The starting design was a nanobody of 120 residues, modelled against a putative snRNP Sm-like protein from Nitrososphaerota. It sat with its second binding loop, CDR2, along the edge of a target strand, while CDR1, CDR3 and part of the framework faced the target's N-terminal segment. Nothing was measured: all structures and effects on binding were computed.

Target sequence: MSENFSMLFLKCINKKITLRMNNGKTINGMLVEYDEFMNMTLNDAREESNENFKNLGNTLIRGSSITAIVLPDEN

Starting nanobody: EVQLVESGGGLVQPGGSLTLSCAASGFWTEYFDHAWYRQAPGKKRELVAGVNIIGTQTYMDSVKGRFTISRDNAKNSVYLQMNSLRAEDTAVYYCAAFEDRNTAEIEDYWGQGTLVTVSS

Co-folded model of the target and the binder:
């Protein structure tokens, strides 16, 4: 049975995800918590910009700043 | 009556491109989350890409950078642009619409599917 769209993020708790931000930057980190507005708490977050990396540590990303979310594949 | 009708599937060579369309009727696309799923023979149906009511997109890692979901509320339609197609993308693709809340009794809406075959 396929899962509905709203439940996909539960399976990604404690997994690495990638966020594409409105400003064109990419943040990846381990998903700890999320809400219905796509606010996300990430652990060990890193920001990527033009081959540069900036460690963000444990951080909250506002859902309104996210353009796209990339989830790890499952089978 | 609610309907989702997919179109745009077909036979394409590896490395090629296709655009899938999903025309909605009976509801307004701007009030629903939308997703594309696919199912290959002998496999379970899997998410490909989604877009929620505020426009945030979701992609599975296997399609990131190759596929793009979009929603055009003026045309009441959802699209999947598929580029750099591979044989493993061969599947029936389904358009789906979901209410943006988590209740077990809300009906999901599904199209009948469109076949994409990637073969040389």
């Amino acid at each position: 049975m396929s899962e509905n769209f709203s439940m996909l993020f539960l399976k990604c708790i404690n997994k690495k995800i990638t966020l594409r931000m409105n400003n064109g930057k990419t943040i990846n980190g381990m998903l700890v918590e999320y809400d219905e507005f796509m606010n996300m708490t990430l652990n060990d977050a890193r920001e990527e910009s033009n081959e540069n990396f900036k460690n963000l540590g444990n951080t909250l990303i506002r859902g309104s700043s996210i353009t796209a979310i990339v989830l790890p594949d499952e089978n | 009556e609610v309907q989702l009708v997919e179109s745009g599937g077909g036979l394409v060579q590896p490395g090629g491109s296709l655009t899938l369309s999903c025309a909605a009727s009976g509801f307004w696309t701007e009030y629903f989350d939308h997703a594309w799923y696919r199912q290959a023979p002998g496999k379970k149906r899997e998410l490909v890409a989604g877009v929620n009511i505020i426009g945030t997109q979701t992609y599975m890692d296997s399609v990131k950078g190759r596929f793009t979901i979009s929603r055009d509320n003026a045309k009441n339609s959802v699209y999947l642009q598929m580029n750099s197609l591979r044989a493993e993308d061969t599947a029936v693709y389904y358009c789906a619409a979901f209410e943006d809340r988590n209740t077990a009794e809300i009906e999901d809406y599904w199209g009948q599917g469109t076949l994409v075959t990637v073969s040389s």

Numbering is sequential along each chain and follows no antibody scheme. Binder Gln57, Tyr59 and Asp61 paired backbone to backbone with the target strand at Thr67, Ile69 and Leu71, much as neighbouring strands do in a sheet. At the target's N-terminus, binder Tyr37 hydrogen-bonded to the Glu3 backbone and binder Phe98 rested on Asn4. Binder Asp33 and Leu47 met Phe5 and Leu8, respectively, in the target helix that followed.

The first trial made the substitution Phe98Asp in CDR3, exchanging the ring on target Asn4 for a short acidic side chain. It was expected to reduce affinity sharply, and no reliable bound arrangement emerged. Aspartate probably gave up the ring's packing without offering enough in return.

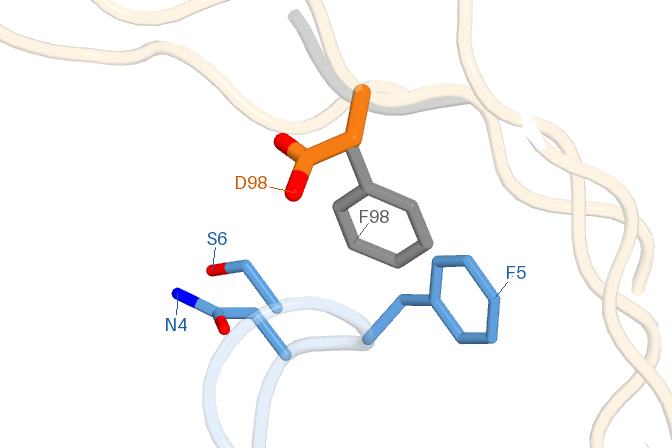
Phe98Asp is overlaid on the earlier pose near target Asn4, Phe5 and Ser6, with the old side chain gray, the new one orange and target residues blue. Here and below, any dashes link polar atoms that lie close in one sampled model; only those that persist from model to model count as bonds in the text.

Val51Tyr enlarged a CDR2 residue that only grazed target Phe5. Predicted affinity stayed about the same, and the starting design was retained. Tyrosine also just brushed Phe5, suggesting that its extra bulk added little to the interface. Binder Ile54 gained contact with target Phe37, and binder Thr58 with target Phe9, without evident benefit.

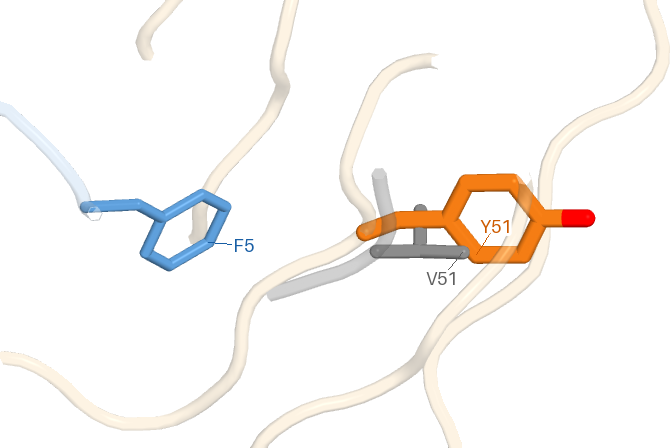
Val51Tyr is shown beside target Phe5.

Next came Tyr59Arg, at a CDR2 position that lay against target Ala68 and shared backbone hydrogen bonds with target Ile69 and Leu71. A large reduction in affinity was expected, and the nanobody could not be placed with confidence. Arginine can make the same backbone bonds, so the cause probably lay in replacing a flat ring with a flexible, charged chain, perhaps aggravated by nearby target Arg20.

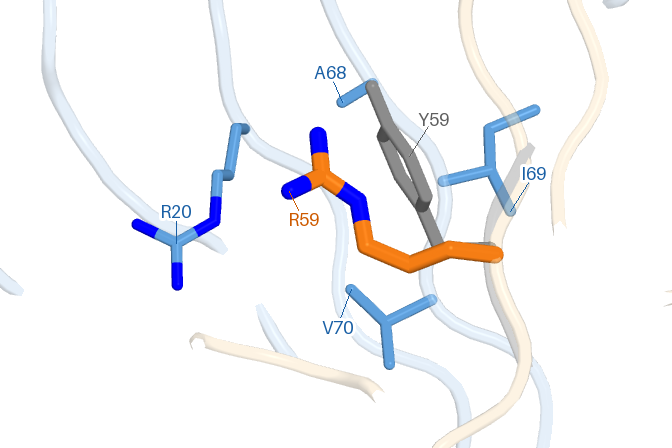
Tyr59Arg appears with target Arg20, Ala68, Ile69 and Val70.

Phe98Lys put a long, positively charged side chain in place of the ring on target Asn4. This was expected to reduce affinity greatly. The predicted complex was too uncertain to supply contacts, but lysine apparently could not compensate for the lost ring.

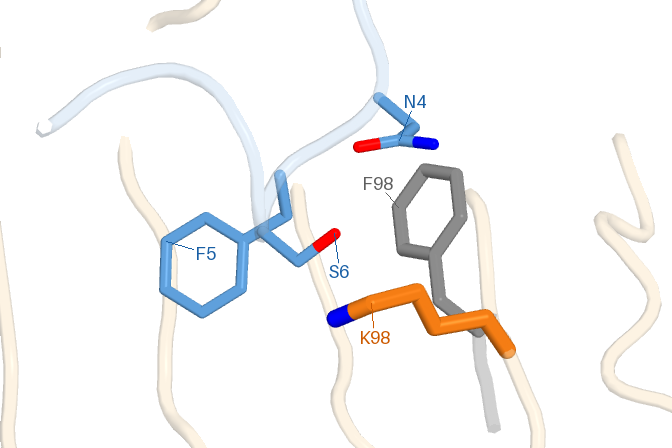
Phe98Lys is laid onto the earlier pose beside target Asn4, Phe5 and Ser6.

With Val51Leu, the side chain at the fringe of target Phe5 grew by one carbon. Affinity was expected to be essentially unchanged, so the starting design remained the best design so far. Leucine scarcely reached Phe5, although binder Thr58 again picked up target Phe9. Together with the tyrosine result, this suggested a tolerant position that contributed little directly.

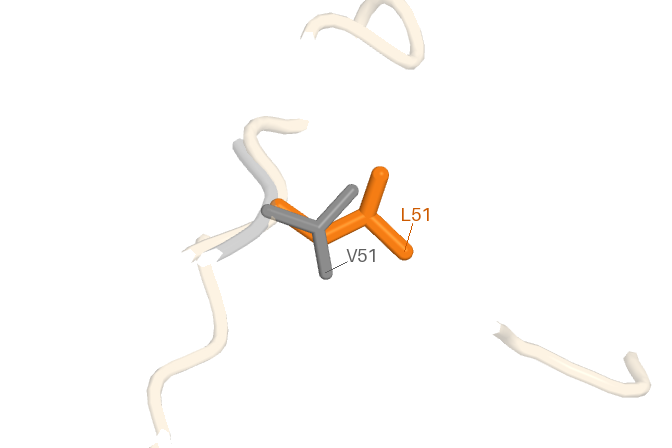
Val51Leu is shown with no target residue close enough to be drawn.

The following trial, Phe98Glu, replaced the ring against target Asn4 with the longer of the acidic side chains. It was expected to enhance affinity and was carried forward. Glu98 packed against target Asn4 and Phe5 and hydrogen-bonded to the backbone of Phe5 and Ser6 and to the Ser6 side chain. Binder Ala35 and Leu47 also closed onto target Phe5, and binder Thr58 onto Phe9.

Target Phe5 and Ser6 lay at the start of a helix, where backbone NH groups lack partners within the helix and welcome a carboxylate. Glutamate probably capped that end. Aspartate, with the same charge but one methylene less, may have been too short to do so, and lysine's charged tip cannot accept such bonds.

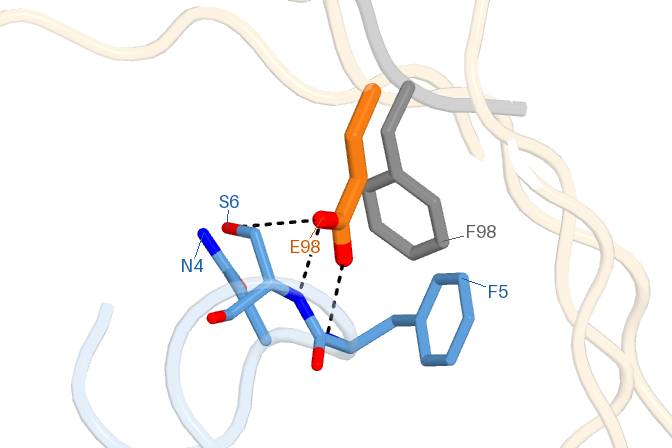
Phe98Glu is seen with target Asn4, Phe5 and Ser6.

On the design now carrying Glu98, Thr58Gln lengthened a CDR2 side chain nestled among target Phe5, Phe9 and Leu71. The expected result was a steep reduction in affinity, with no dependable model of the complex. A longer, polar amide was probably hard to accommodate among those hydrophobic neighbours.

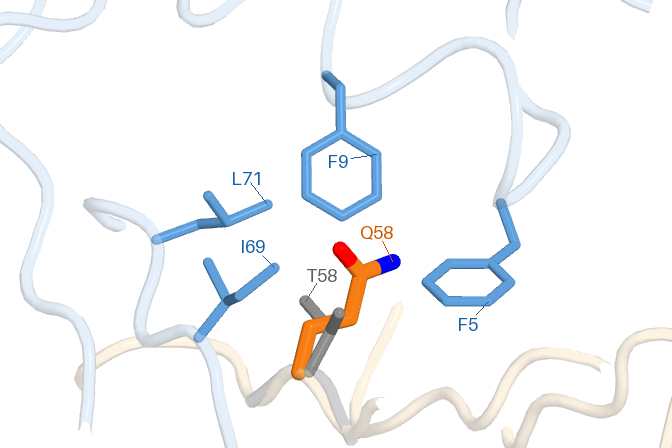
Thr58Gln is superimposed on the earlier pose among target Phe5, Phe9, Ile69 and Leu71.

Gln57Leu altered the adjacent residue, which leaned on target Ala68 while its backbone paired with target Thr67 and Ile69. Enhanced affinity was expected, and Leu57 joined Glu98 in the best design so far. Leucine kept the same partners, and binder Met60 lost its contact with target Asp73, so the contacts alone did not explain the gain. A nonpolar side chain may simply have been a better cover for the methyl group of Ala68.

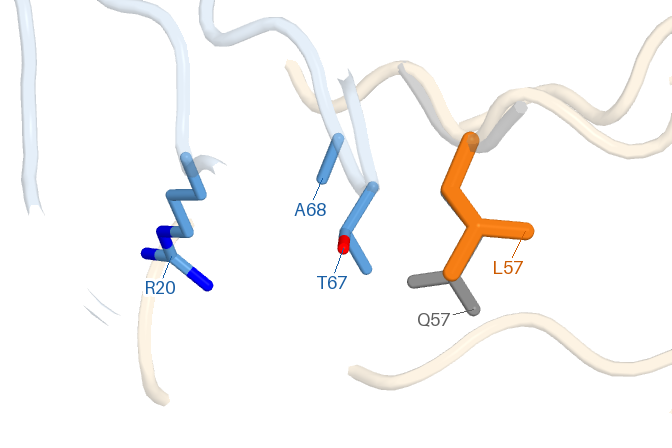
Gln57Leu is drawn with target Arg20, Thr67 and Ala68.

Thr56Ser then removed a methyl group from a CDR2 residue touching target Met38 and Ile69. Small as it was, the change was expected to reduce affinity severely, and it left the binding position uncertain. Threonine's methyl may have supplied useful packing, and its branching close to the backbone also tends to favor the extended shape used in strand pairing.

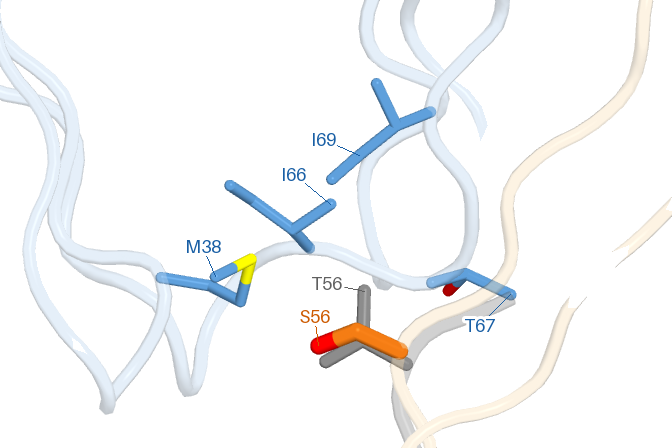
Thr56Ser is placed on the earlier pose near target Met38, Ile66, Thr67 and Ile69.

In Tyr59Ser, the ring over target Ala68 gave way to a small hydroxyl-bearing side chain. This was expected to reduce affinity and was not kept. Ser59 preserved the backbone bonds to target Ile69 and Leu71 but no longer covered Ala68, while binder Met60 regained target Asp73. Since the pairing survived, the ring itself appeared to contribute.

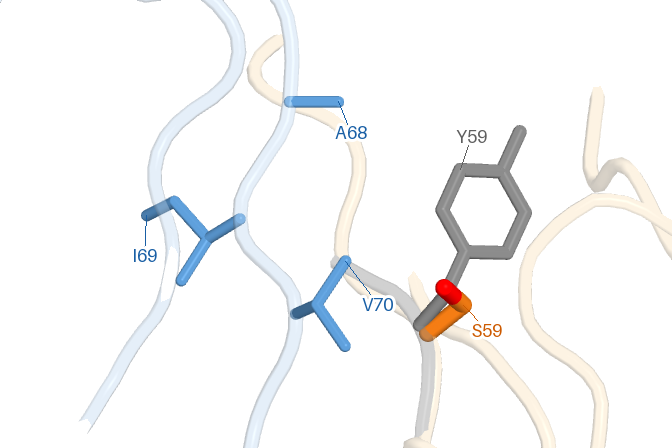
Tyr59Ser is shown alongside target Ala68, Ile69 and Val70.

Glu98Asp shortened the CDR3 side chain that, in the best design so far, lay against target Asn4 and Phe5 and bonded to the Phe5 backbone. Affinity was expected to fall a long way. Asp98 hydrogen-bonded only to target Asn4, and binder Asp33 lost its contact with Phe5. Because the charge was unchanged, this comparison supported the idea that the carboxylate had to reach the helix backbone.

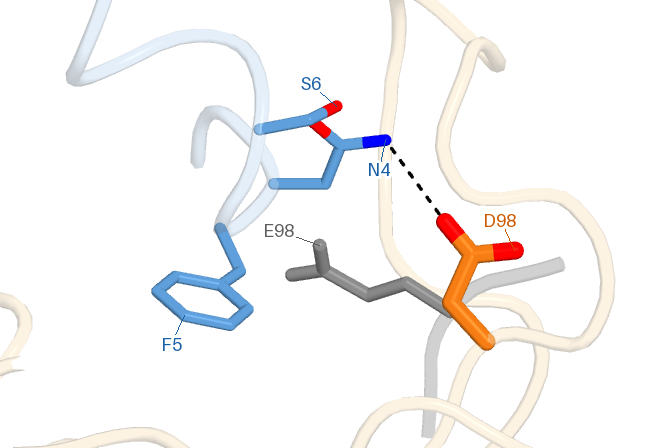
Glu98Asp appears beside target Asn4, Phe5 and Ser6.

Leu57Pro changed the residue that covered target Ala68 and paired with the backbone of target Thr67 and Ile69. It was expected to reduce affinity drastically, and no convincing complex was predicted. Proline has no backbone NH to donate and restricts the chain's geometry, so it probably disrupted the pairing that glutamine and leucine both allowed.

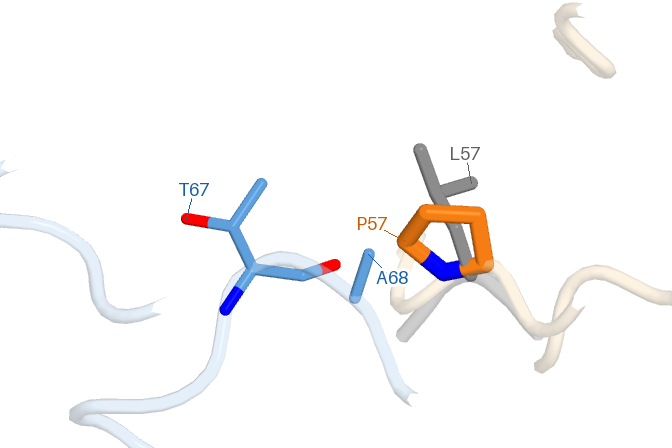
Leu57Pro is overlaid on the earlier pose next to target Thr67 and Ala68.

Tyr59Asp placed a short acid where the tyrosine ring met target Ala68. The prediction was for greatly reduced affinity, with no trustworthy placement of the nanobody. Any attraction to target Arg20 was apparently insufficient. As both charges had fared worse here than neutral serine, the likely problem was losing the ring while also bringing a charge onto a largely nonpolar patch.

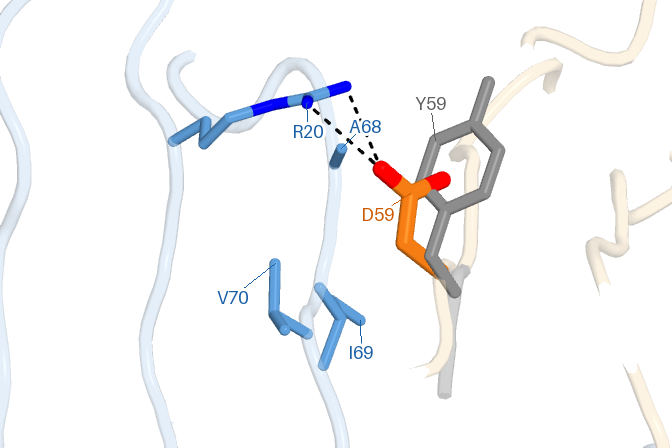
Tyr59Asp is seen with target Arg20, Ala68, Ile69 and Val70.

Thr56Phe introduced an aromatic ring where threonine contacted target Met38 and Ile69. This substitution was expected to reduce affinity by a wide margin. The ring reached target Phe9, Met38, Met40, Ile66 and Ile69, and binder Thr58 gained contact with Ile69, but binder Leu57 lost its backbone bond to target Thr67. The added bulk may have pried open that end of the pairing, a cost that broader hydrophobic contact did not repay.

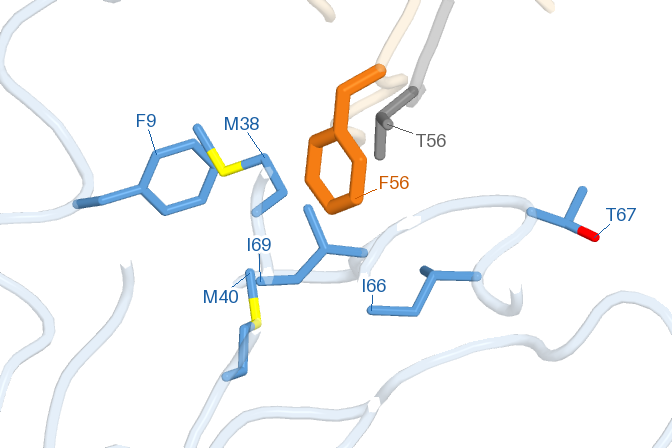
Thr56Phe is drawn among target Phe9, Met38, Met40, Ile66, Thr67 and Ile69.

Thr58Val swapped a hydroxyl for a methyl in the side chain surrounded by target Phe5, Phe9 and Leu71. The swap was expected to enhance affinity, and Val58 was carried forward with Leu57 and Glu98. Valine touched the same target residues, and binder Met60 returned to target Asp73. Valine has nearly the shape of threonine, so it probably preserved the fit while avoiding the cost of burying a polar group. That reading also agreed with the poor showing of the longer, polar glutamine.

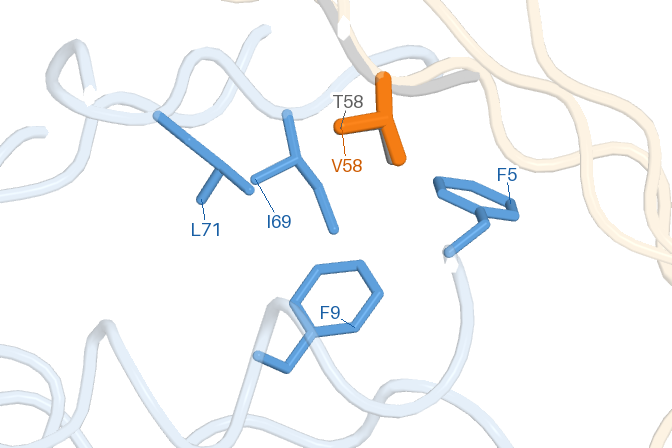
Thr58Val is shown with target Phe5, Phe9, Ile69 and Leu71.

Thr56Ser was tried again on this new background, trimming the residue against target Met38 and Ile69. It was again expected to reduce affinity, though less severely, and this time the complex could be interpreted. Serine only skimmed Met38 and no longer packed against Ile69, which binder Val58 now touched. The backbone bond between binder Leu57 and target Thr67 was lost as well. Both a smaller and a larger residue had now cost that bond, suggesting that threonine's size helped hold the strands together.

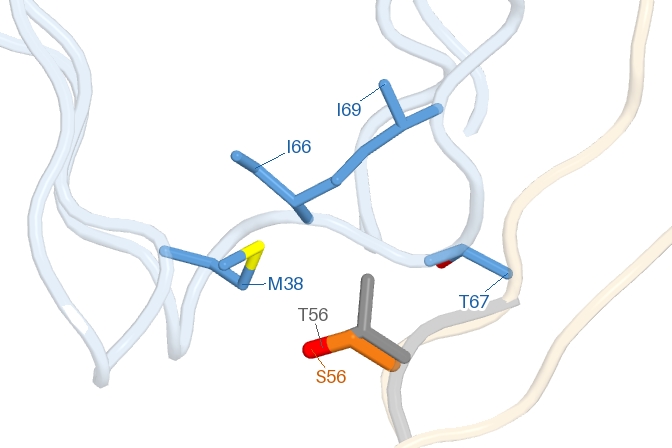
Thr56Ser appears with target Met38, Ile66, Thr67 and Ile69.

Glu98Tyr put a ring back in CDR3, where glutamate was by now packed against and hydrogen-bonded to target Asn4 and Ser6, including the Ser6 backbone. A major reduction in affinity was expected. Tyrosine lay against target Glu3, Asn4 and Phe5 but made none of those hydrogen bonds. Binder Asn52 and Ile106 gained contacts with target Phe5 and Asn4, respectively, while binder Ala35, Tyr37 and Leu47 all lost their hold on Phe5. As with the original phenylalanine, aromatic packing seemed a poor substitute for capping the helix.

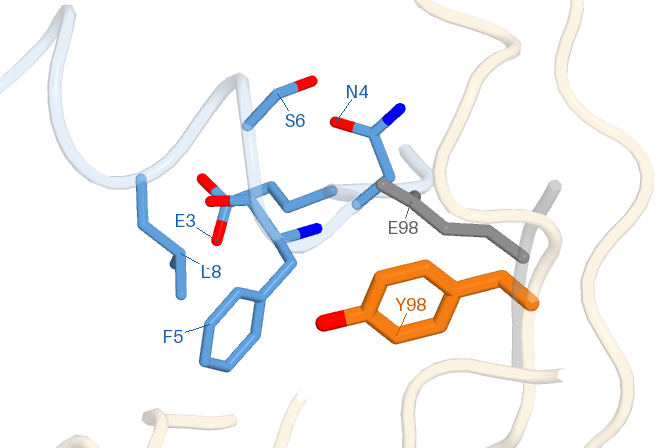
Glu98Tyr is seen beside target Glu3, Asn4, Phe5, Ser6 and Leu8.

Tyr59Trp enlarged the ring on target Ala68, at the residue paired with target Ile69 and Leu71. It was expected to reduce affinity strongly. Tryptophan kept those contacts and added target Val70, and binder Val58 reached Ile69. Elsewhere, however, binder Ala35 and Leu47 came away from target Phe5, and binder Ile54 from target Phe37. The bigger ring may have shifted the nanobody, gaining local contact at the expense of the wider fit.

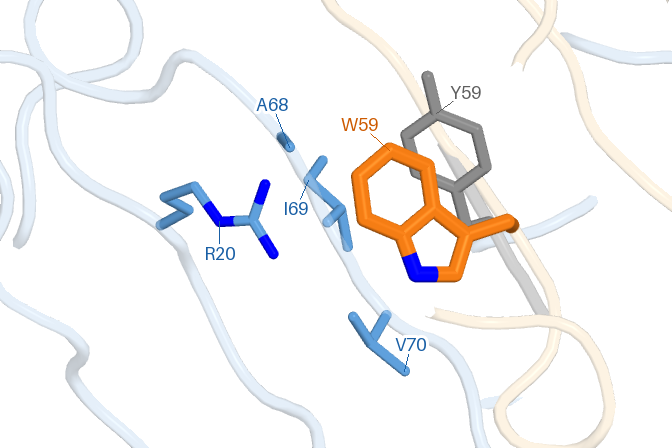
Tyr59Trp is drawn with target Arg20, Ala68, Ile69 and Val70.

The best design overall carried Gln57Leu/Thr58Val/Phe98Glu. Together these substitutions were expected to enhance affinity greatly over the start, and the interface was predicted with confidence.

Final nanobody: EVQLVESGGGLVQPGGSLTLSCAASGFWTEYFDHAWYRQAPGKKRELVAGVNIIGTLVYMDSVKGRFTISRDNAKNSVYLQMNSLRAEDTAVYYCAAEEDRNTAEIEDYWGQGTLVTVSS

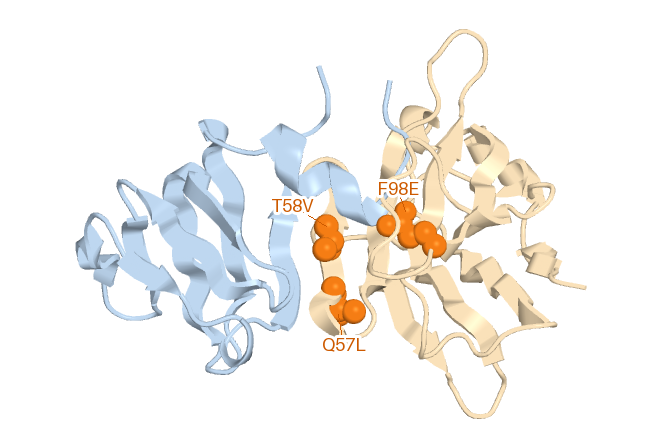
The whole final complex is shown with the target pale blue, the binder pale orange and the side chains that differ from the start as orange spheres.

The predictions favored a binder that paired with the target strand from Thr67 to Leu71 while also holding the start of the target helix. Along the strand, they preferred threonine at binder position 56 against target Met38 and Ile69, leucine at 57 and tyrosine at 59 over target Ala68, and a compact, nonpolar valine at 58 among target Phe5, Phe9 and Leu71. At the helix, they favored glutamate at binder position 98, apparently for its ability to reach and accept backbone hydrogen bonds, with binder Asp33, Ala35, Tyr37 and Leu47 gathered around target Phe5. Binder position 51 made little difference.

The predictions argued against shrinking or greatly enlarging binder residue 56, proline at 57, a long polar side chain at 58, a small, charged or bulkier replacement at 59, and a shorter acid, a positive charge or a ring at 98. Extra contact from a larger side chain was not favored when it came with disturbed strand pairing or looser packing around target Phe5.